Student: The target is dihydrofolate reductase from Bacteroidota.

Target sequence: MEKCTIVAVADNLAIGKNNALLWHISEDLQYFKKQTLGCPVIMGFMTFKSLGSRPLPKRKNIVISIFPWPDAPDNITIVDSLDAAYKAAEEVCDGTPGAPEKCFVMGGAYTYAEAMSSVDKLYITHVHVSIEDADVYFPEIDPKVWEEESRSETHKDPETGYEFEFTVYKRR

Starting binder: SHRMTFARFRREVLAMLETPSRDELLDEANNWYRAQAKKLSPADAAELKQMVLDLGEEVTRWFKENQ

Modelled complex:
């Protein structure tokens, strides 16, 4: 199973403020869906709450929380650690024909930071803007550790005017 | 020790009860526990987990009483 991170980051590595996305970029949302569809997705509790407590369709939703959660949806998997999340994802990424080969860590900031030491690839959407009042940030992408495997052409979001690229990094 | 480290963290959480939501405080405690548990034996991690769960009940009770 290939372990991946997926995130959109500003030039200053900002990823969120007050448990909300910094922007709405339709093409990035479609890219996220395309990359993750059919794959297990791993997230922290507050990231799941930011989805309105609704599981992402057609993906195994794995949420990391140690606390009792009596009102949790029936169709999510709750685990107490990132290692347990990876084990739960392997139940789907089991090597059978047609099974997904990847799982995706999709936030929040603590889970992104914890996963940096274990993931094989980073799916990074670089959004060319600086967000000065953000309160959550993605870790530094150290070029001594991470090699750019691919980078898309520059896209422009018609709603915001923001330019962005889809980039994939692999661990050296 | 992890018990002294927990005692400091508990004081910080309880000092914040009037500001953040219950869910945000529990998530902060969850993430704090995850960071501490990596440094501990399985037995010490299990003990710390129960301390953090007990704190979560204390926080939940406070929010029920102060809604």
């Amino acid at each position: 199973m290939e372990k991946c991170t997926i995130v959109a980051v500003a030039d200053n590595l900002a990823i969120g403020k007050n448990n909300a996305l910094l922007w709405h970029i339709s093409e990035d949302l479609q890219y996220f869906k395309k990359q993750t569809l059919g794959c297990p997705v791993i997230m922290g509790f507050m990231t799941f709450k930011s989805l309105g407590s609704r599981p992402l369709p057609k993906r195994k939703n794995i949420v990391i929380s140690i606390f009792p959660w009596p009102d949790a949806p029936d169709n999510i998997t709750i685990v107490d650690s990132l290692d347990a999340a990876y084990k739960a994802a392997e139940e789907v990424c089991d090597g059978t024909p047609g099974a997904p080969e990847k799982c995706f860590v999709m936030g929040g900031a603590y889970t992104y930071a914890e996963a940096m030491s274990s993931v094989d690839k980073l799916y990074i959407t670089h959004v060319h803007v600086s967000i000065e009042d953000a309160d959550v940030y993605f870790p530094e992408i150290d070029p001594k550790v991470w090699e750019e495997e691919s980078r898309s052409e520059t896209h422009k979001d018609p709603e915001t005017g923001y330019e962005f690229e889809f980039t994939v990094y692999k661990r050296r | 020790s992890h018990r002294m480290t927990f005692a400091r963290f508990r004081r910080e959480v309880l000092a914040m009860l009037e500001t953040p939501s219950r869910d945000e405080l529990l998530d902060e405690a969850n993430n704090w526990y995850r960071a501490q548990a990596k440094k501990l034996s399985p037995a010490d991690a299990a003990e710390l987990k129960q301390m953090v769960l007990d704190l979560g009940e204390e926080v939940t009770r406070w929010f029920k009483e102060n809604q």

All structures and binding effects here are computed, not measured. How does a candidate with A7R and Y33F fare?

Tutor: Predicted affinity stays about level, so the starting design remains the baseline. Binder position 7 has no stable contact either way. At 33, both rings rest against the target's I66, which suggests the tyrosine hydroxyl is dispensable.

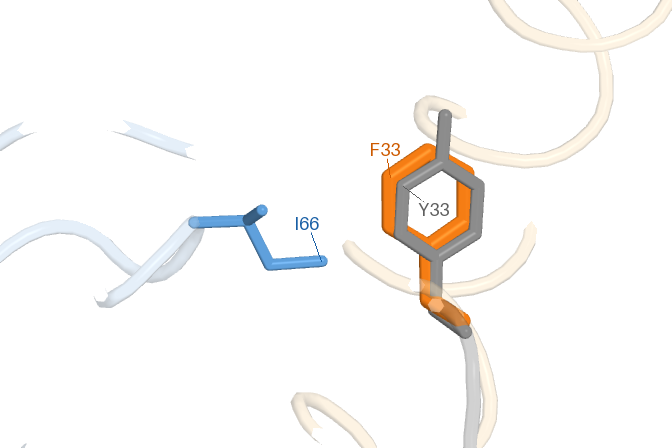
Y33F is shown beside target I66, with the old side chain gray, the new one orange and the target blue. Throughout, dashed lines are the polar contacts of just the one model drawn; a bond that most other predictions lack is treated as absent in the text.

Student: What about E24H with A29R?

Tutor: Computed binding goes down. In the baseline, binder E24 hydrogen-bonds to target N19, and binder A29 touches target F67. The candidate cannot be placed reliably on the target, so its contacts are unknown, and either substitution could be responsible.

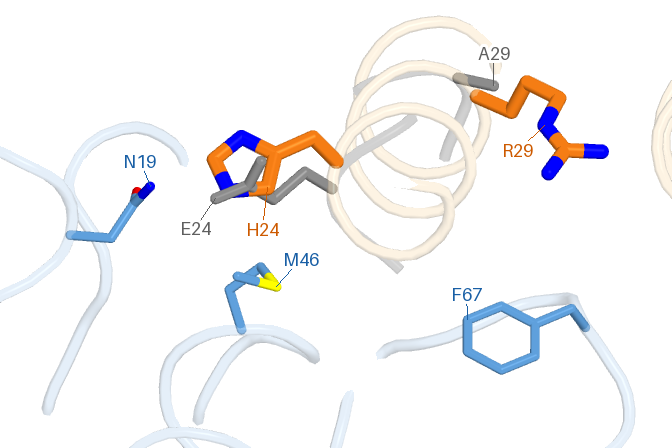
E24H and A29R appear with target N19, M46 and F67.

Student: And D23L with E24F?

Tutor: This pair is expected to hurt. Leucine at 23 still meets target F45 but cannot form aspartate's salt bridge to target K49. Phenylalanine at 24 gives up the hydrogen bond to target N19 and finds no lasting partner. Losing these polar links probably explains the decline.

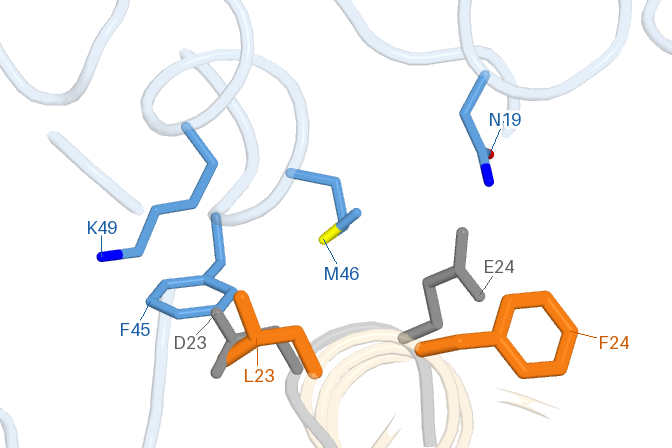
D23L and E24F are drawn with target N19, F45, M46 and K49.

Student: What does A29M do?

Tutor: Predicted affinity increases, and this candidate becomes the baseline. Both residues contact target F67 from the binder's second helix, but the longer, flexible methionine plausibly covers more of that aromatic ring.

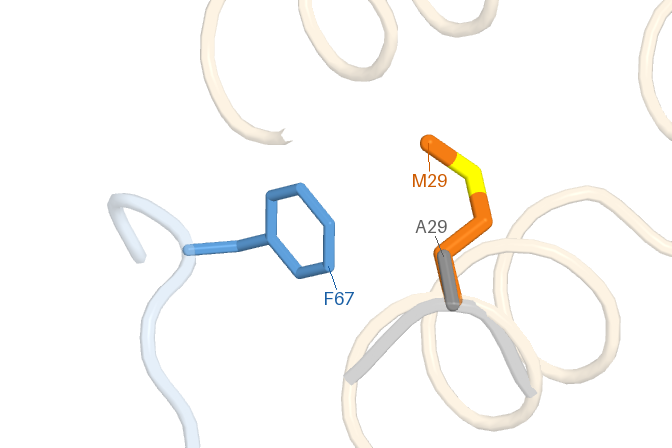
A29M is shown next to target F67.

Student: Suppose we add N30S and Y33F.

Tutor: Computed binding goes up, so both join the baseline. Binder N30 hydrogen-bonds to the target backbone at I64 and I66; serine keeps the I66 bond and the contact with target F67. The ring at 33 stays against target I66. Elsewhere, binder R34 loses its hydrogen bond to target T111, and binder K49 leaves target I66. Those losses don't explain a gain. The smaller serine may fit more easily, but no candidate isolates it.

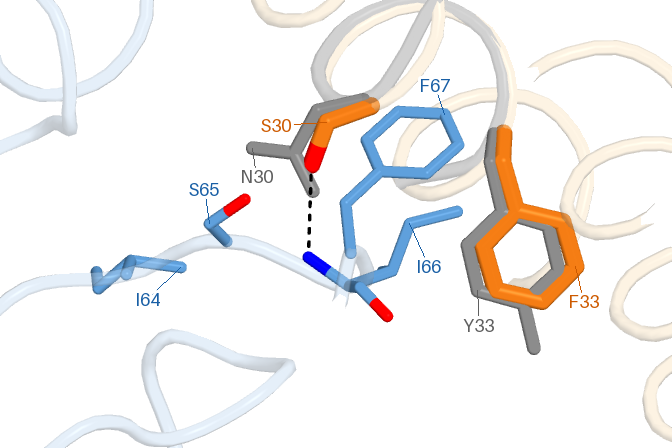
N30S and Y33F appear with target I64, S65, I66 and F67.

Student: How do D23Y and R34V compare with that?

Tutor: Predicted affinity is much lower. Tyrosine at 23 retains target F45 but loses the salt bridge to target K49. Binder R34 lies against target I64 and Y110 and pairs with E114, whereas valine only grazes that area. A new backbone hydrogen bond between binder N31 and target Y110 apparently cannot compensate.

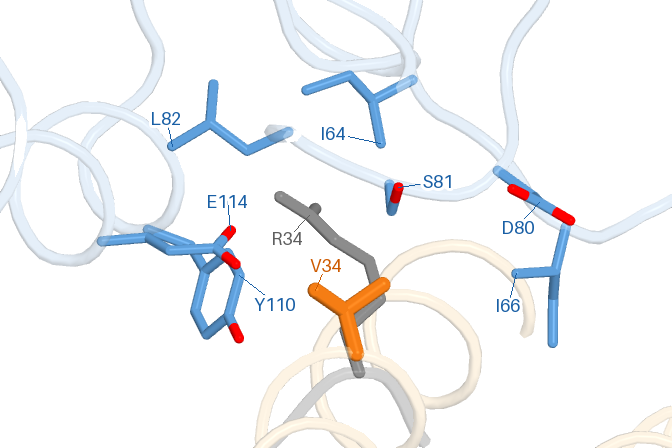
R34V is shown among target residues including I64, I66, D80, Y110 and E114.

Student: What happens with M29W and F33D?

Tutor: Computed binding goes down sharply, and no dependable bound arrangement emerges. The original side chains cover target F67 and I66. Tryptophan may be too bulky, and aspartate would bring a charge against a nonpolar surface, though their effects cannot be separated.

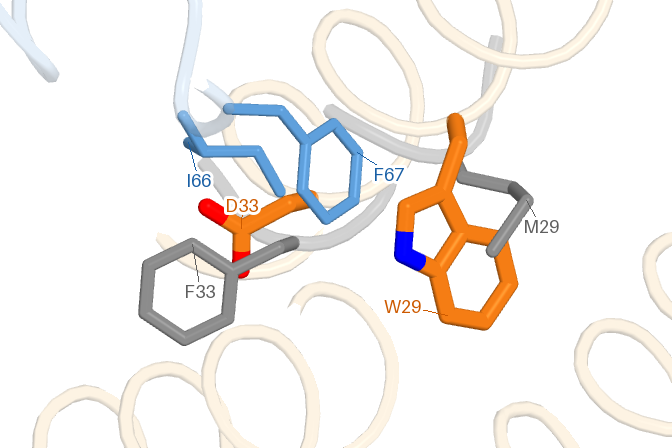
M29W and F33D are drawn with target I66 and F67.

Student: And A7R by itself?

Tutor: Predicted affinity is essentially unchanged, so the baseline keeps alanine. Neither side chain engages the target consistently from this spot on the first helix.

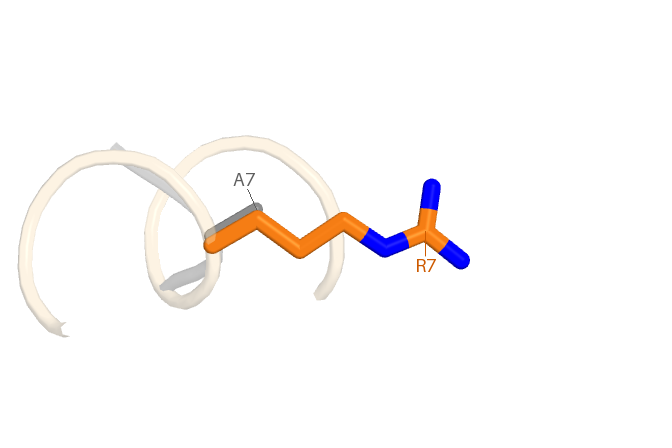
A7R is shown with no target residue near enough to draw.

Student: What comes of D27L with L53Y?

Tutor: Predicted affinity decreases steeply. Leucine at 27 touches target F45 and M46, as aspartate does. On the third helix, however, tyrosine at 53 meets target P68 instead of I66 and F67. Among other shifts, binder S30 loses its hydrogen bond to the target backbone, and binder R22 approaches the likewise positive target K49. The pair seems to unsettle the wider interface.

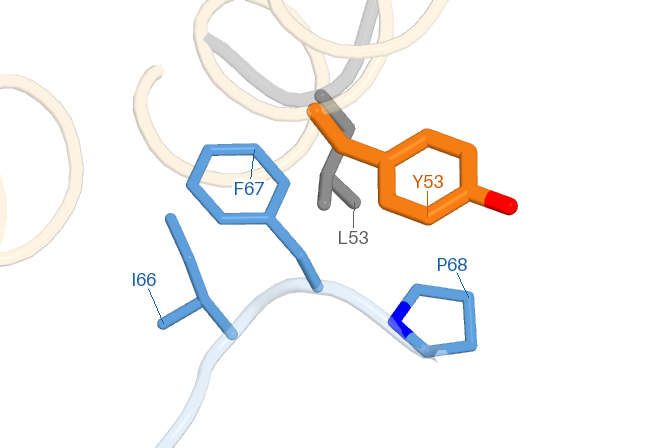
L53Y appears with target I66, F67 and P68.

Student: What if D27L comes with K49H in the binder?

Tutor: That is expected to hurt greatly. Binder K49 forms a salt bridge with target D80, which a shorter, mostly neutral histidine would struggle to keep. The candidate's placement is too uncertain to confirm this, and removing binder D27 from beside target F45 and M46 may also matter.

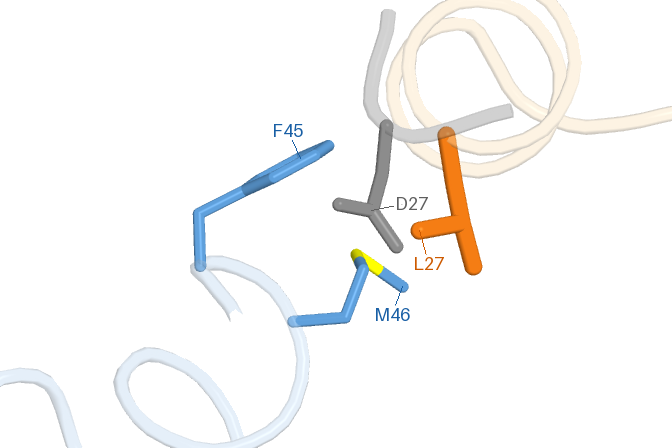
D27L is shown beside target F45 and M46.

Student: How about L14K and P20K?

Tutor: Predicted affinity is higher, and both enter the baseline. Binder position 14 is in the first helix and 20 is in a loop. Neither holds a contact with the target before or after, so the contacts leave this gain unexplained.

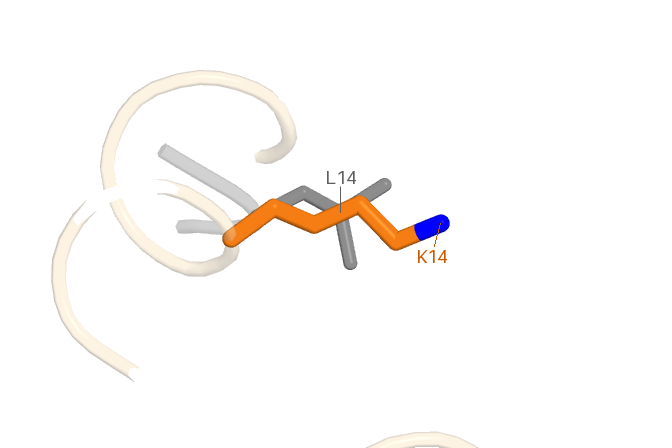
L14K is drawn without any target residue close by.

Student: What do L26G and D27V do?

Tutor: Computed binding goes far down, with no trustworthy model of the complex. Glycine removes the side chain that binder L26 sets against target F67, while valine replaces the aspartate beside target F45 and M46. Glycine and valine are also poor helix formers, so the second helix may suffer.

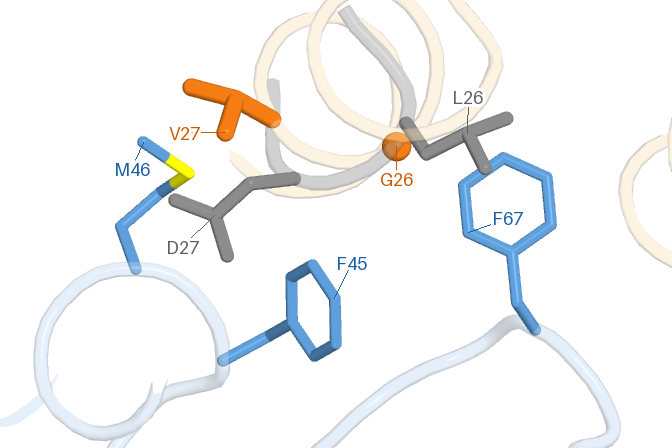
L26G and D27V appear with target F45, M46 and F67.

Student: And S30R?

Tutor: On its own, it decreases predicted affinity greatly. Serine sits against target F67 and hydrogen-bonds to the I66 backbone. Arginine probably cannot fit so close to the target's main chain, although its actual position is unresolved.

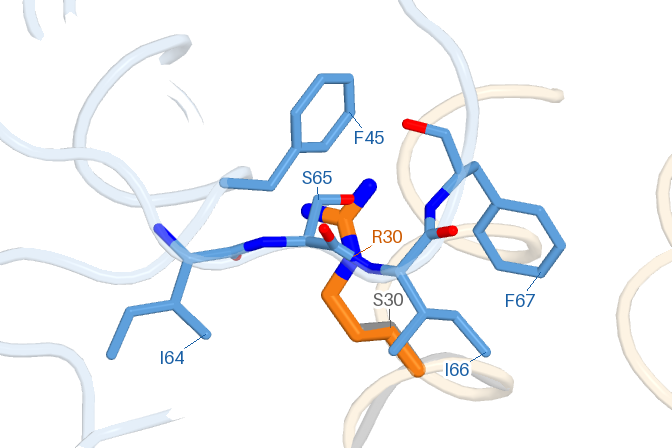
S30R is laid onto the earlier design's pose, with target F45, I64, S65, I66 and F67.

Student: Does A35M change anything?

Tutor: Computed binding holds about steady, and alanine stays. Either residue touches target Y110 and makes a backbone hydrogen bond to it, so the added length appears to offer nothing.

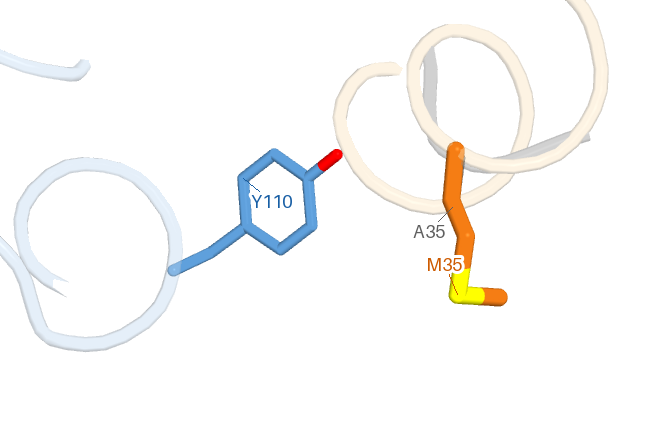
A35M is shown next to target Y110.

Student: What about D27M?

Tutor: Predicted affinity is far lower. Methionine keeps target M46 but loses F45. Binder S30 also loses its hydrogen bond, while binder E24 and A35 no longer nestle against target M46 and Y110, respectively. Binder R34 regains its bond to target T111, evidently not enough. The short, polar aspartate may let the whole helix seat properly.

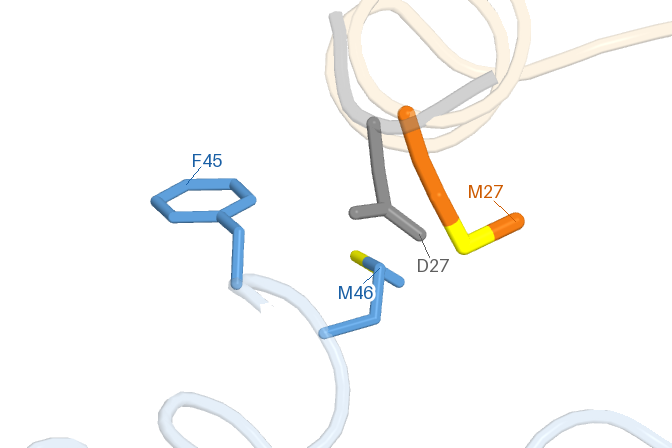
D27M is drawn with target F45 and M46.

Student: How does R34L fare?

Tutor: It is expected to make little difference, so the baseline keeps arginine. Leucine gives up target I64 and the E114 salt bridge, but retains Y110 and adds I66 and S81. Nonpolar contact seems able to stand in for the charge pair.

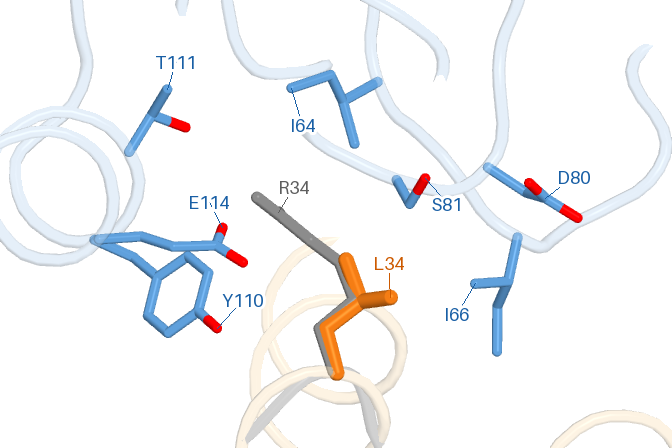
R34L appears among target residues including I64, I66, S81, Y110 and E114.

Student: And E24D together with L53V?

Tutor: Predicted affinity decreases. Aspartate at 24 still hydrogen-bonds to target N19 but no longer reaches M46, and valine at 53 merely brushes target I66, F67 and P68. Both substitutions shorten a side chain, so looser packing is a likely cause.

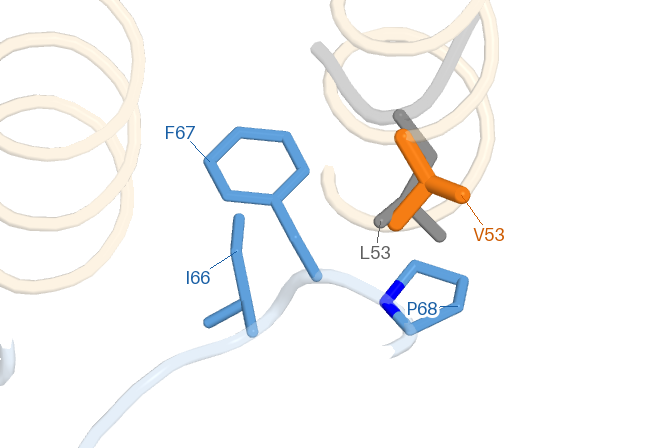
L53V is shown with target I66, F67 and P68.

Student: What happens with R34Y and L53F?

Tutor: Computed binding goes down a long way. Tyrosine at 34 gains hydrogen bonds to the target backbone at D80 and S81 but lacks the salt bridge to E114. Phenylalanine at 53 trades target I66 and F67 for P68, and binder S30 loses its hydrogen bond. The resemblance to the L53Y candidate suggests a ring fits poorly at 53, though neither substitution appears alone.

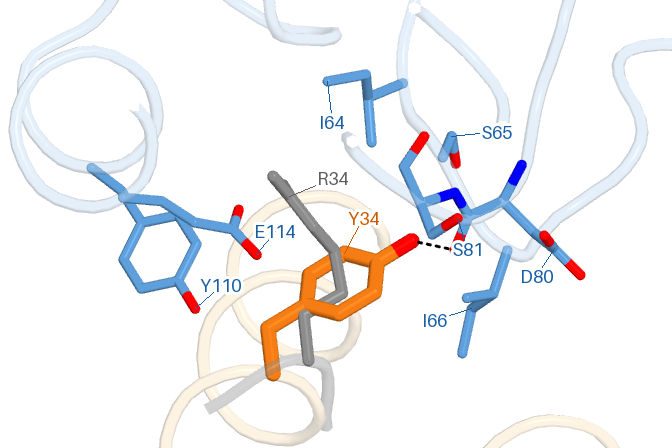
R34Y is drawn among target residues including I64, I66, D80, S81 and Y110.

Student: What about D27I with R34N?

Tutor: These are expected to hurt badly. Isoleucine at 27 preserves the contacts with target F45 and M46. Asparagine at 34 bonds to the backbone of target D80 but abandons I64, Y110 and E114. Target Y110 also gains a backbone hydrogen bond with binder N31 while losing its packing with binder A35. Either substitution could account for the drop.

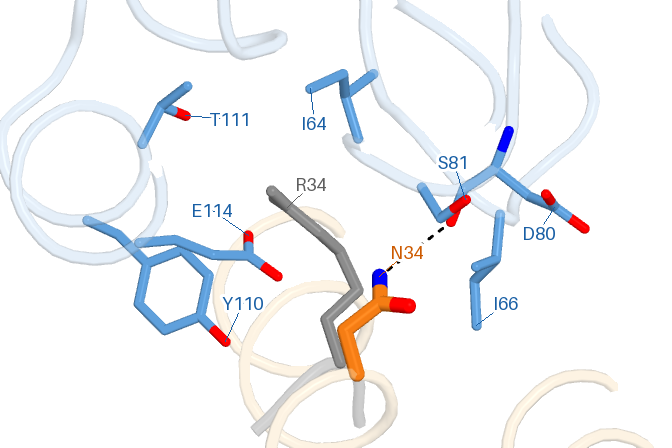
R34N appears among target residues including I64, D80, Y110 and E114.

Student: Which design comes out best overall?

Tutor: The baseline carrying L14K, P20K, A29M, N30S and Y33F. Its predicted affinity is much higher than the starting design's, and its interface is modelled with confidence.

Final binder: SHRMTFARFRREVKAMLETKSRDELLDEMSNWFRAQAKKLSPADAAELKQMVLDLGEEVTRWFKENQ

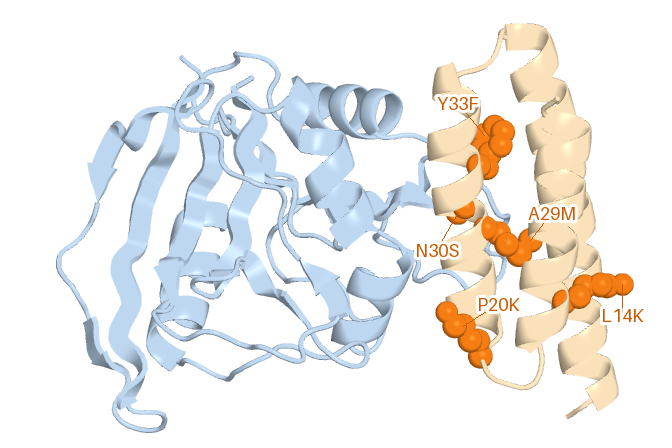
The whole final complex shows the target in pale blue and the binder in pale orange, with side chains that differ from the start as orange spheres.

Student: So what does this target want from a binder?

Tutor: The predictions favor a fitted nonpolar cover over target I66 and F67, supplied by binder L26, M29, F33, V52 and L53. Methionine outperforms alanine at 29. Position 30 appears to suit a small hydrogen-bonding residue such as serine, which can approach the target backbone. At 34, arginine and leucine serve about equally, both leaning on target Y110, as do binder N31 and A35.

Around that core, they favor keeping the binder's charged residues: D23 paired with target K49, E24 bonded to target N19, D27 against target F45 and M46, K38 paired with target E114, and the binder's own K49 with target D80.

They most directly disfavor arginine at 30 and methionine at 27, and every other candidate with a nonpolar residue at 27 also fares much worse. With less certainty, because the substitutions come in pairs, they argue against removing the acids at 23 and 24, glycine at 26, arginine or tryptophan at 29, aspartate at 33, valine or asparagine at 34, and replacing leucine at 53 with valine or an aromatic ring.